# Shaping a minibinder against a Mycobacteriales toxin

Our target is a toxin from the Mycobacteriales, or possibly one domain of it. The binding site spans a helix, several strands and nearby loops.

Target sequence: MGIKWTQSADKHEVDRADALNAIHNAYYVEDEFDDSRVPGQVKPTLYIGPPLRPGGPLLEVMVNIIPPSDVVIFHVMEAQERNLERMDD

Starting binder, 74 residues: DNEEKLSKIERLLIAHIIMASDYRRNGGKFENEENIEAFKTAIKALSEDELKEFLKNMSKDNLKLFYKFVEAIQ

In silico complex, binder last:
Amino acid sequence: MGIKWTQSADKHEVDRADALNAIHNAYYVEDEFDDSRVPGQVKPTLYIGPPLRPGGPLLEVMVNIIPPSDVVIFHVMEAQERNLERMDD
Amino acid sequence: DNEEKLSKIERLLIAHIIMASDYRRNGGKFENEENIEAFKTAIKALSEDELKEFLKNMSKDNLKLFYKFVEAIQ
């Protein structure tokens, strides 16, 4: 499998297909996202995008992109207002 | 066959994610040859029908990026 999912990605019980759709069809992408609670050398990419179901709530997905072939999804949930506000600017 | 199709589609999704990340980080330039080659290989692995399915629900903005990447890899 080319995409890896951590246990923390499953914490909020969002379907993996919905998370992939949110990445695939993202309305907002922020590289080197720093939520001060994610230490390490590699800062993740934040995606905000839709689930598969039309009209469903937007999702936030956080991913470590490790070229050339590794994508590690470690956070998936319904988009929080604080992150949705990033899309306004 | 269904598992192989999903794996090919997933590989293209990964390659597109990585190409888009490089594009955003490099001011719209494509400089990583490994990422370019992975994207090219992933596209070539899909049949025309599989590629149409991959693109079917893609957002307008992501579709524009996809075609920029296709032009870049010629």
């Amino acid at each position: 499998m080319g995409i890896k999912w951590t246990q923390s990605a499953d914490k909020h019980e969002v379907d993996r297909a919905d998370a992939l759709n949110a990445i695939h069809n993202a309305y907002y992408v922020e590289d080197e996202f720093d939520d001060s609670r994610v230490p390490g050398q590699v800062k993740p990419t934040l995606y905000i995008g839709p689930p598969l179901r039309p009209g469903g709530p937007l999702l936030e997905v956080m991913v470590n992109i490790i070229p050339p072939s590794d994508v590690v999804i470690f956070h998936v949930m319904e988009a929080q207002e604080r992150n949705l506000e990033r899309m306004d600017d | 066959d269904n598992e192989e199709k999903l794996s090919k589609i997933e590989r293209l999704l990964i390659a597109h994610i990585i190409m888009a990340s490089d594009y955003r980080r490099n001011g719209g330039k494509f400089e990583n040859e490994e990422n370019i080659e992975a994207f090219k290989t992933a596209i070539k692995a899909l049949s025309e029908d599989e590629l149409k399915e991959f693109l079917k629900n893609m957002s307008k903005d992501n579709l524009k990026l996809f075609y920029k990447f296709v032009e870049a890899i010629q």

The binder's first helix supplies most of the starting interface. Its L13, I14 and I17 meet the target's hydrophobic I3, L20, I23 and I65, while its R24 forms a salt bridge with target D31. Farther along, binder F54, N57 and N62 make hydrogen bonds to target H24 and N25.

Each round makes replacements in the parent sequence, meaning the best design so far. All structures and outcomes here are computed predictions, and none has been tested by experiment.

## 1. Position 34

Can you tell me whether E to D at position 34 affects binding? It doesn't appear to in the prediction, so the parent sequence stays.

This residue on the binder's second helix only grazes target P68, before and after. Shortening it keeps the charge and disturbs little.

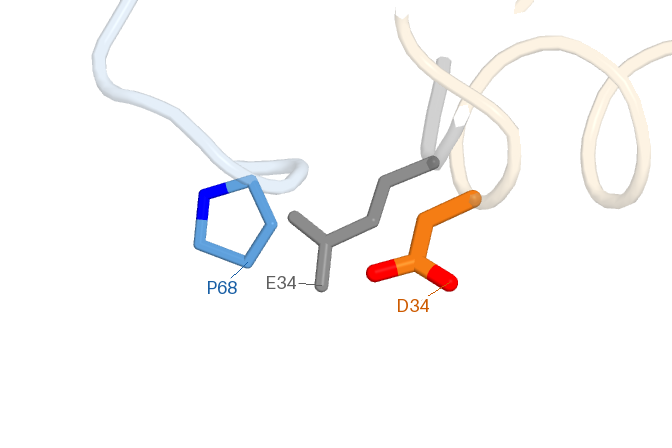
E to D at position 34 beside target P68, with the old side chain gray, the new one orange and the target's residues blue. Throughout, dashed lines are the polar contacts of just the one model drawn; the text counts only contacts that most of the models share.

## 2. Position 10

Is the variant with E to L at position 10 better, worse or the same as the parent sequence? Predicted binding is about the same, and we keep E10.

On the first helix, glutamate rests against target I3, whereas leucine only brushes I3 and L20. A hydrophobic side chain probably gains little without close packing.

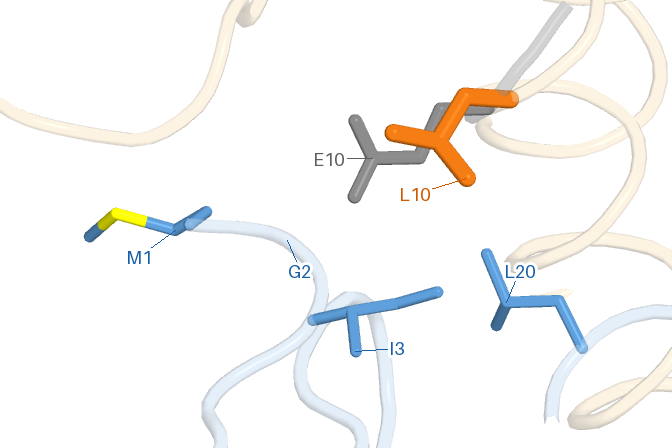
E to L at position 10, near target M1, G2, I3 and L20.

## 3. Positions 24 and 25

Does the variant with R to A at position 24 and R to N at position 25 bind worse than the parent sequence? Yes, it is predicted to be far worse.

In the parent sequence, R24 lies against target V29 and pairs with D31, while R25 skims target D31, E32, K43 and T45. The variant cannot be placed reliably. Removing positive charge beside an acidic patch is a plausible cause, though we cannot separate the replacements.

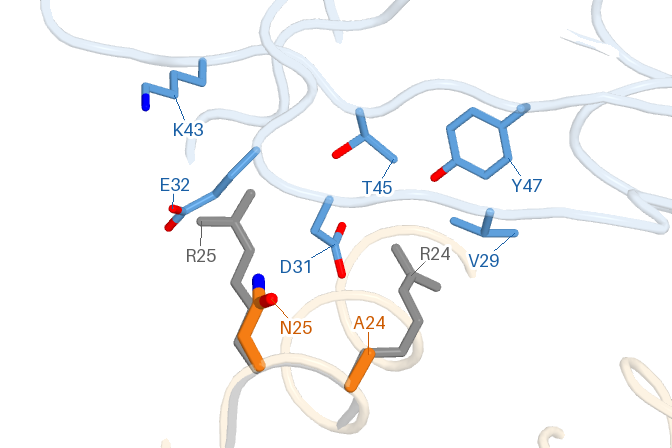
R to A at position 24 and R to N at position 25, overlaid on the earlier pose near target V29, D31 and E32.

## 4. Positions 24 and 58

With R to N at position 24 and M to L at position 58, would the binder lose grip? Yes, its modelled grip loosens greatly.

Again no dependable bound arrangement emerges. Binder M58, in a loop, has only slight contact with target H24 and N25, so suspicion falls mainly on position 24, where a short, neutral asparagine cannot make a salt bridge.

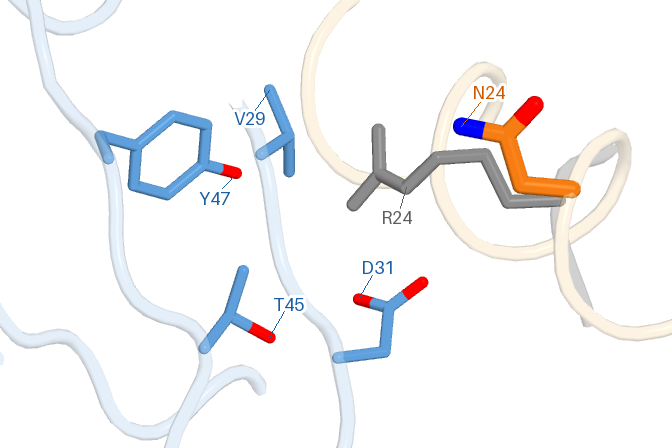
R to N at position 24, overlaid on the earlier pose near target V29, D31, T45 and Y47.

## 5. Position 17

Does I to K at position 17 make the binder stickier? No, it is predicted to be less sticky.

Isoleucine, midway along the first helix, sits against target I23 and I65. The lysine variant's placement is uncertain, but burying a charge among those hydrophobic groups would likely be costly.

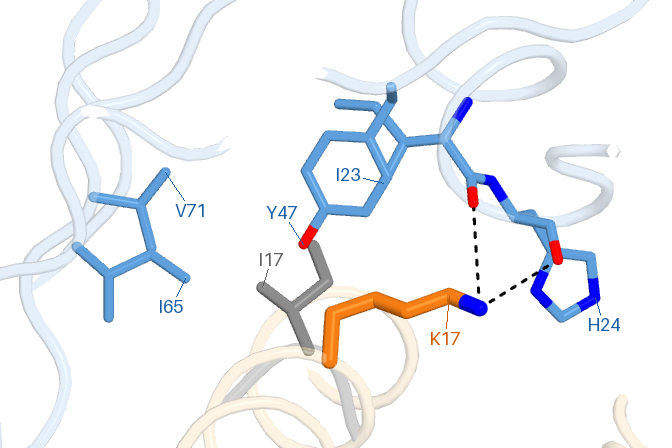
I to K at position 17, among target I23, H24, Y47, I65 and V71.

## 6. Positions 34 and 59

Do E to Y at position 34 and S to L at position 59 affect binding? They don't appear to in the model, and neither is kept.

Tyrosine packs against target P68, which glutamate only grazes. In the binder's loop, leucine turns serine's light contact with target N25 and A26 into packing on N25 and Y27, with a backbone hydrogen bond to N25. Added contacts, then, need not improve predicted binding.

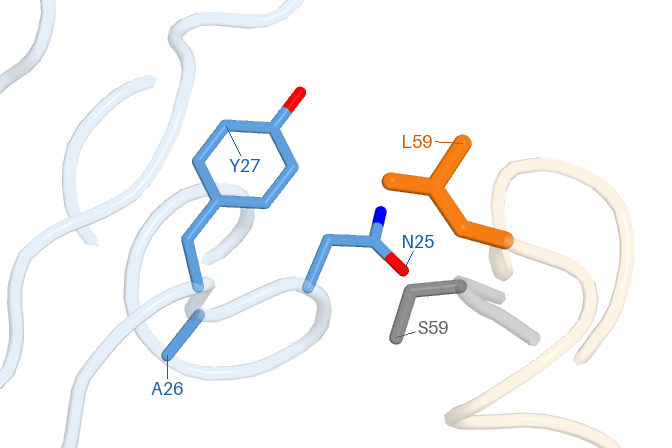
S to L at position 59, beside target N25, A26 and Y27.

## 7. Positions 14 and 25

Is the variant with I to V at position 14 and R to M at position 25 better, worse or the same? It is computed to bind about the same, so the parent sequence stands.

Valine keeps isoleucine's contacts with target G2 and I3 and adds S69, D70 and V71. Methionine settles against target D31 and E32, suggesting that the charge at binder position 25 is dispensable here.

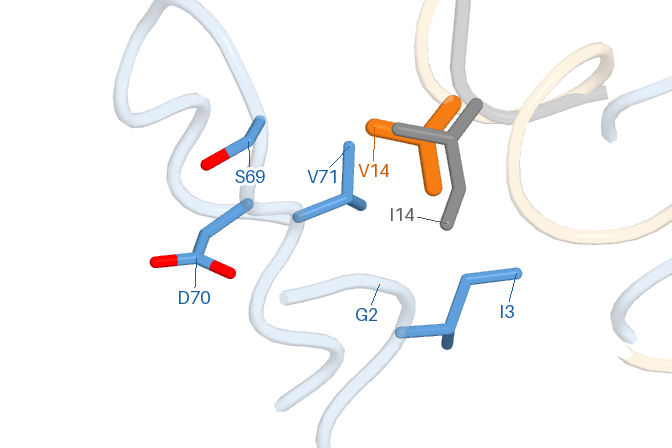
I to V at position 14, with target G2, I3, S69, D70 and V71.

## 8. Positions 17 and 25

Is the variant with I to V at position 17 and R to M at position 25 worse than the parent sequence? No, their predicted binding is comparable, and the pair is not adopted.

Valine holds target I65 but loses I23, while methionine again lies against D31 and E32. Unlike lysine, valine keeps binder position 17 hydrophobic, which may explain the tolerance.

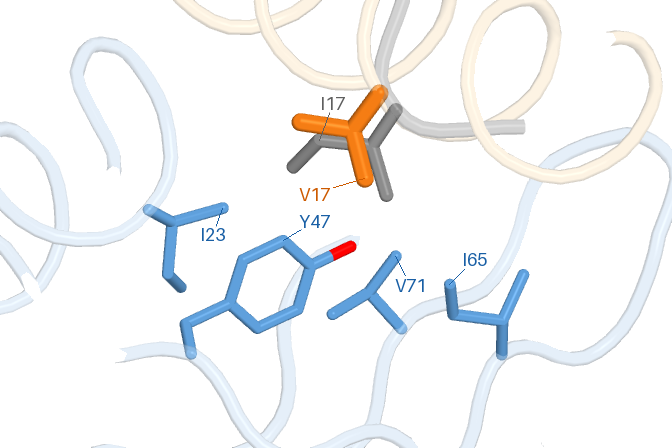
I to V at position 17, near target I23, Y47, I65 and V71.

## 9. Position 57

Would N to S at position 57 cost the binder its grip? No, the expected grip stays about the same, and N57 remains.

Serine preserves this loop's backbone hydrogen bond to target N25 and adds a hydrogen bond to target H24. Meanwhile binder F54 loses its backbone bond to that histidine, so gains and losses may cancel.

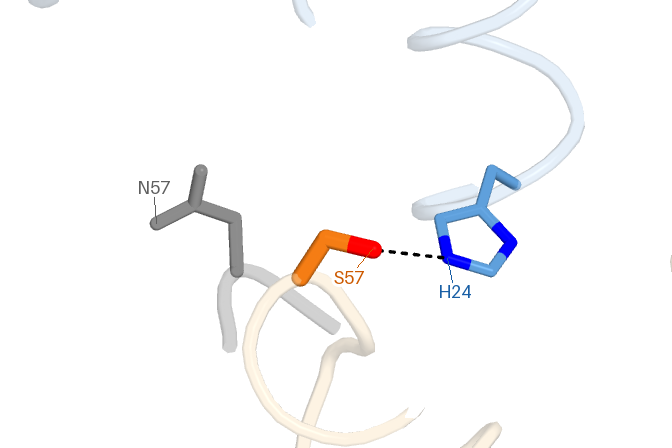
N to S at position 57, beside target H24.

## 10. Positions 14 and 59

Do I to Y at position 14 and S to Q at position 59 make the binder stickier? No, it is modelled as about equally sticky, and neither is carried forward.

Tyrosine retains target G2 and I3, reaches S69, D70 and V71, and hydrogen-bonds to the S69 backbone. Glutamine engages target N25 and Y27 much as leucine does. Binder I18 loses its contact with target S69, perhaps offsetting some of this.

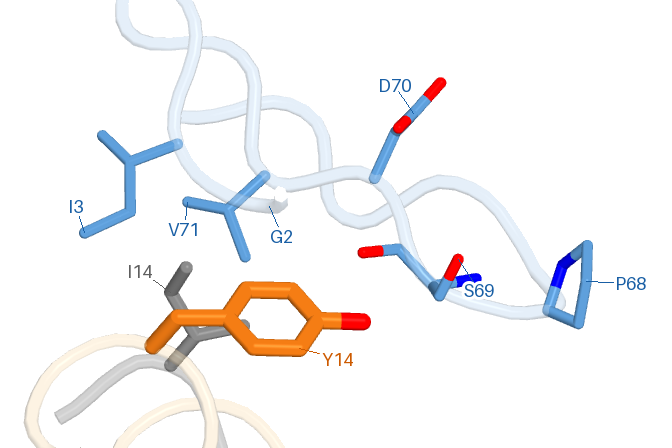
I to Y at position 14, with target G2, I3, S69, D70 and V71.

## 11. Positions 17 and 24

Can you tell me whether I to K at position 17 with R to D at position 24 affects binding? It seems to: predicted binding weakens sharply.

There is no trustworthy pose to inspect. The setback exceeds that of lysine alone, plausibly because aspartate trades the salt bridge to target D31 for repulsion between like charges.

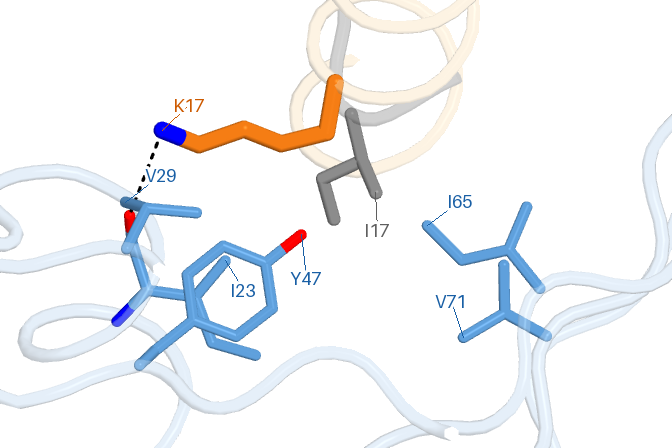
I to K at position 17, overlaid on the earlier pose near target I23, I65 and V71.

## 12. Positions 38 and 59

Is the variant with A to V at position 38 and S to P at position 59 better, worse or the same? It is predicted to bind far better, and it becomes the parent sequence.

On the second helix, alanine has no steady target contact, whereas valine just reaches target M1. Proline packs against target N25 and Y27, where serine only skims the surface. Elsewhere, binder L6 and R11 gain target M1, and binder I17 gains target V71.

Leucine and glutamine reach the same partners as proline without evident benefit, so that packing seems insufficient. Proline's ring may steady the loop, or valine may adjust how the helices sit, but neither replacement is tested alone.

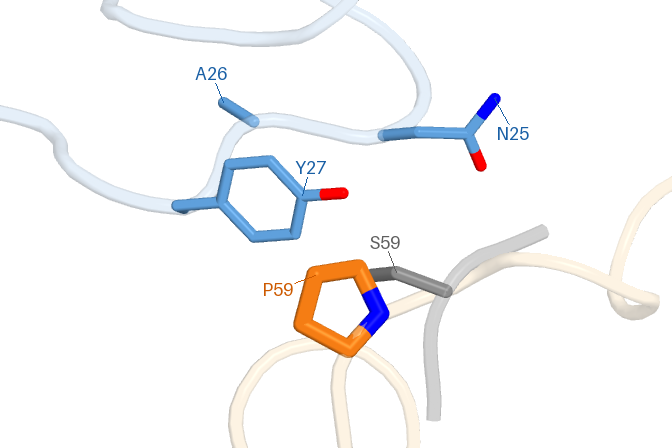
S to P at position 59, beside target N25, A26 and Y27.

## 13. Positions 10 and 17

Is the variant with E to Y at position 10 and I to S at position 17 worse than the new parent sequence? Yes, far worse in the prediction.

The binder adopts a different pose. Position 10 moves from target I3 to L20, and position 17 gives up I65 and V71, keeping I23 and hydrogen-bonding to H24. A small polar serine probably anchors poorly on the hydrophobic patch, though tyrosine may share the blame.

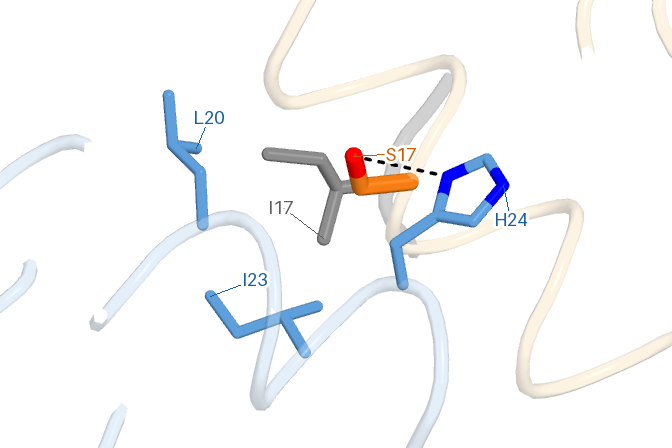
I to S at position 17, with the old binder overlaid on the new pose, near target L20, I23 and H24.

## 14. Positions 11 and 25

With R to K at position 11 and R to M at position 25, would the binder lose grip? Yes, its predicted grip loosens.

Lysine, on the first helix, keeps arginine's contact with target M1. In this parent sequence R25 forms a salt bridge with target E32, which methionine exchanges for simple packing. Binder E10 and M58 also lose their packing on target I3 and H24, respectively. This round alone cannot tell us which loss matters.

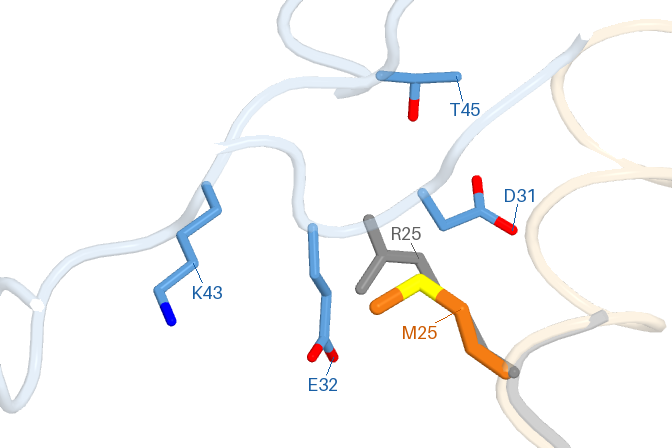
R to M at position 25, near target D31, E32, K43 and T45.

## 15. Positions 17 and 24

Do I to V at position 17 and R to W at position 24 make the binder stickier? No, it is computed to be far less sticky.

The variant finds no convincing seat on the target. Since valine is tolerated in round 8, the likelier cause is tryptophan, which is bulky and offers target D31 no opposite charge.

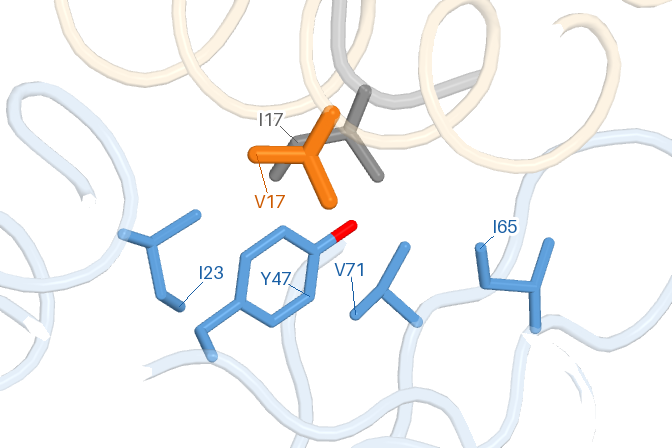
I to V at position 17, with target I23, Y47, I65 and V71.

## 16. Position 25

Does R to M at position 25, on its own, affect binding? It doesn't appear to in the model, so R25 stays.

Methionine rests on target D31 and E32 without the salt bridge, at no evident cost. The decline in round 14 therefore points to lysine at binder position 11, alone or in combination with methionine.

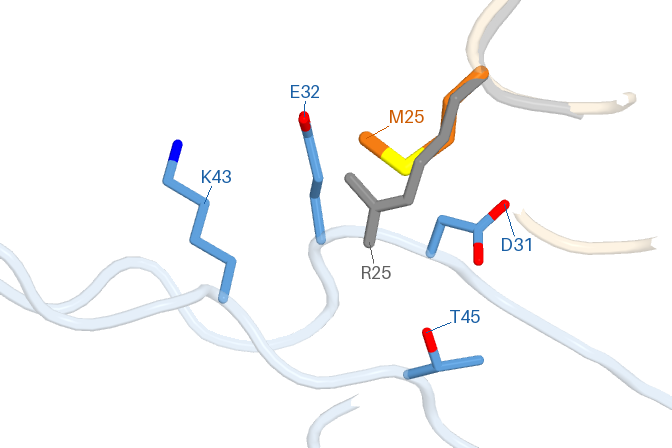
R to M at position 25, beside target D31, E32, K43 and T45.

## 17. Positions 13 and 24

Is the variant with L to N at position 13 and R to S at position 24 better, worse or the same? Its predicted binding is far worse.

In the parent sequence, L13 lies against target L20 and H24, and R24 pairs with target D31. The variant has no reliable pose, presumably because it gives up both hydrophobic packing and a charge pair. Their separate costs are unknown.

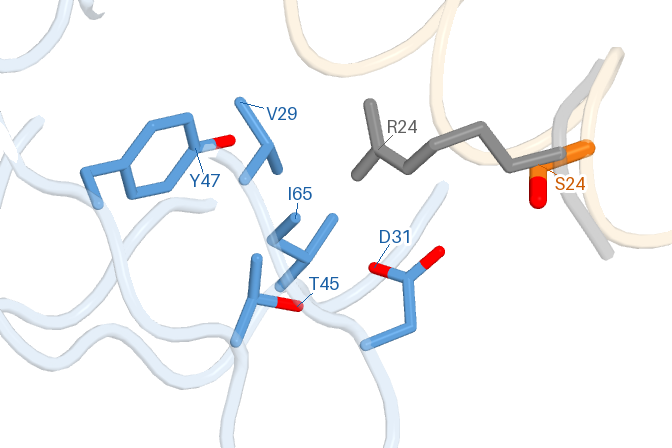
R to S at position 24, overlaid on the earlier pose near target V29, D31, Y47 and I65.

## 18. Position 17

Is the variant with only I to V at position 17 worse than the parent sequence? No, it is predicted to bind better, and valine is kept.

Isoleucine touches target I23, I65 and V71, whereas valine packs only against I65, so the contacts do not explain the gain. The same replacement brings no benefit in round 8, with an accompanying replacement and an earlier parent sequence, suggesting that context matters.

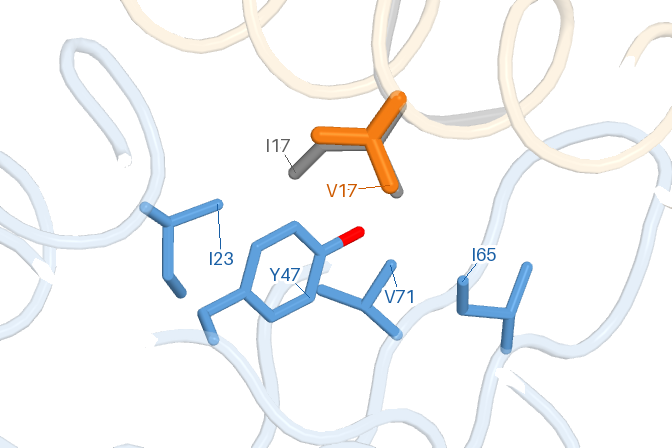
I to V at position 17, among target I23, Y47, I65 and V71.

## What does this target want from a binder?

The best design overall carries I to V at position 17, A to V at position 38 and S to P at position 59. It is predicted to bind far better than the start, with a confidently modelled interface.

Final sequence: DNEEKLSKIERLLIAHVIMASDYRRNGGKFENEENIEVFKTAIKALSEDELKEFLKNMPKDNLKLFYKFVEAIQ

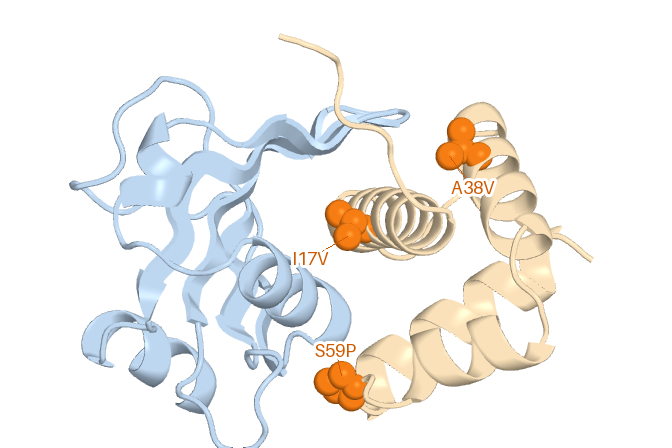
The final complex, with the target pale blue, the binder pale orange and the side chains that differ from the start as orange spheres.

The predictions favor a hydrophobic face on the binder's first helix: L13 against target L20 and H24, I14 against the target's first residues and V71, V17 against I65, and I18 against P67, P68 and S69. Position 17 does best with a compact, nonpolar side chain, while position 14 appears to accept valine or tyrosine too.

They also favor arginine at binder position 24, facing target D31. Every variant lacking it fares far worse, although each carries a second replacement. Its neighbor R25 can give way to methionine, whereas R11, against target M1, seems worth keeping.

Beyond that helix, binder F54, M58, P59 and N62 hold the target's stretch from H24 to Y27 through packing and backbone hydrogen bonds. The predictions favor proline at position 59 together with valine at position 38, supported only as a pair.

What they discourage is lysine, and probably other polar residues, at binder position 17, along with any loss of the charge pair at position 24. They also give no reason to enlarge a side chain merely because it would touch more of the target.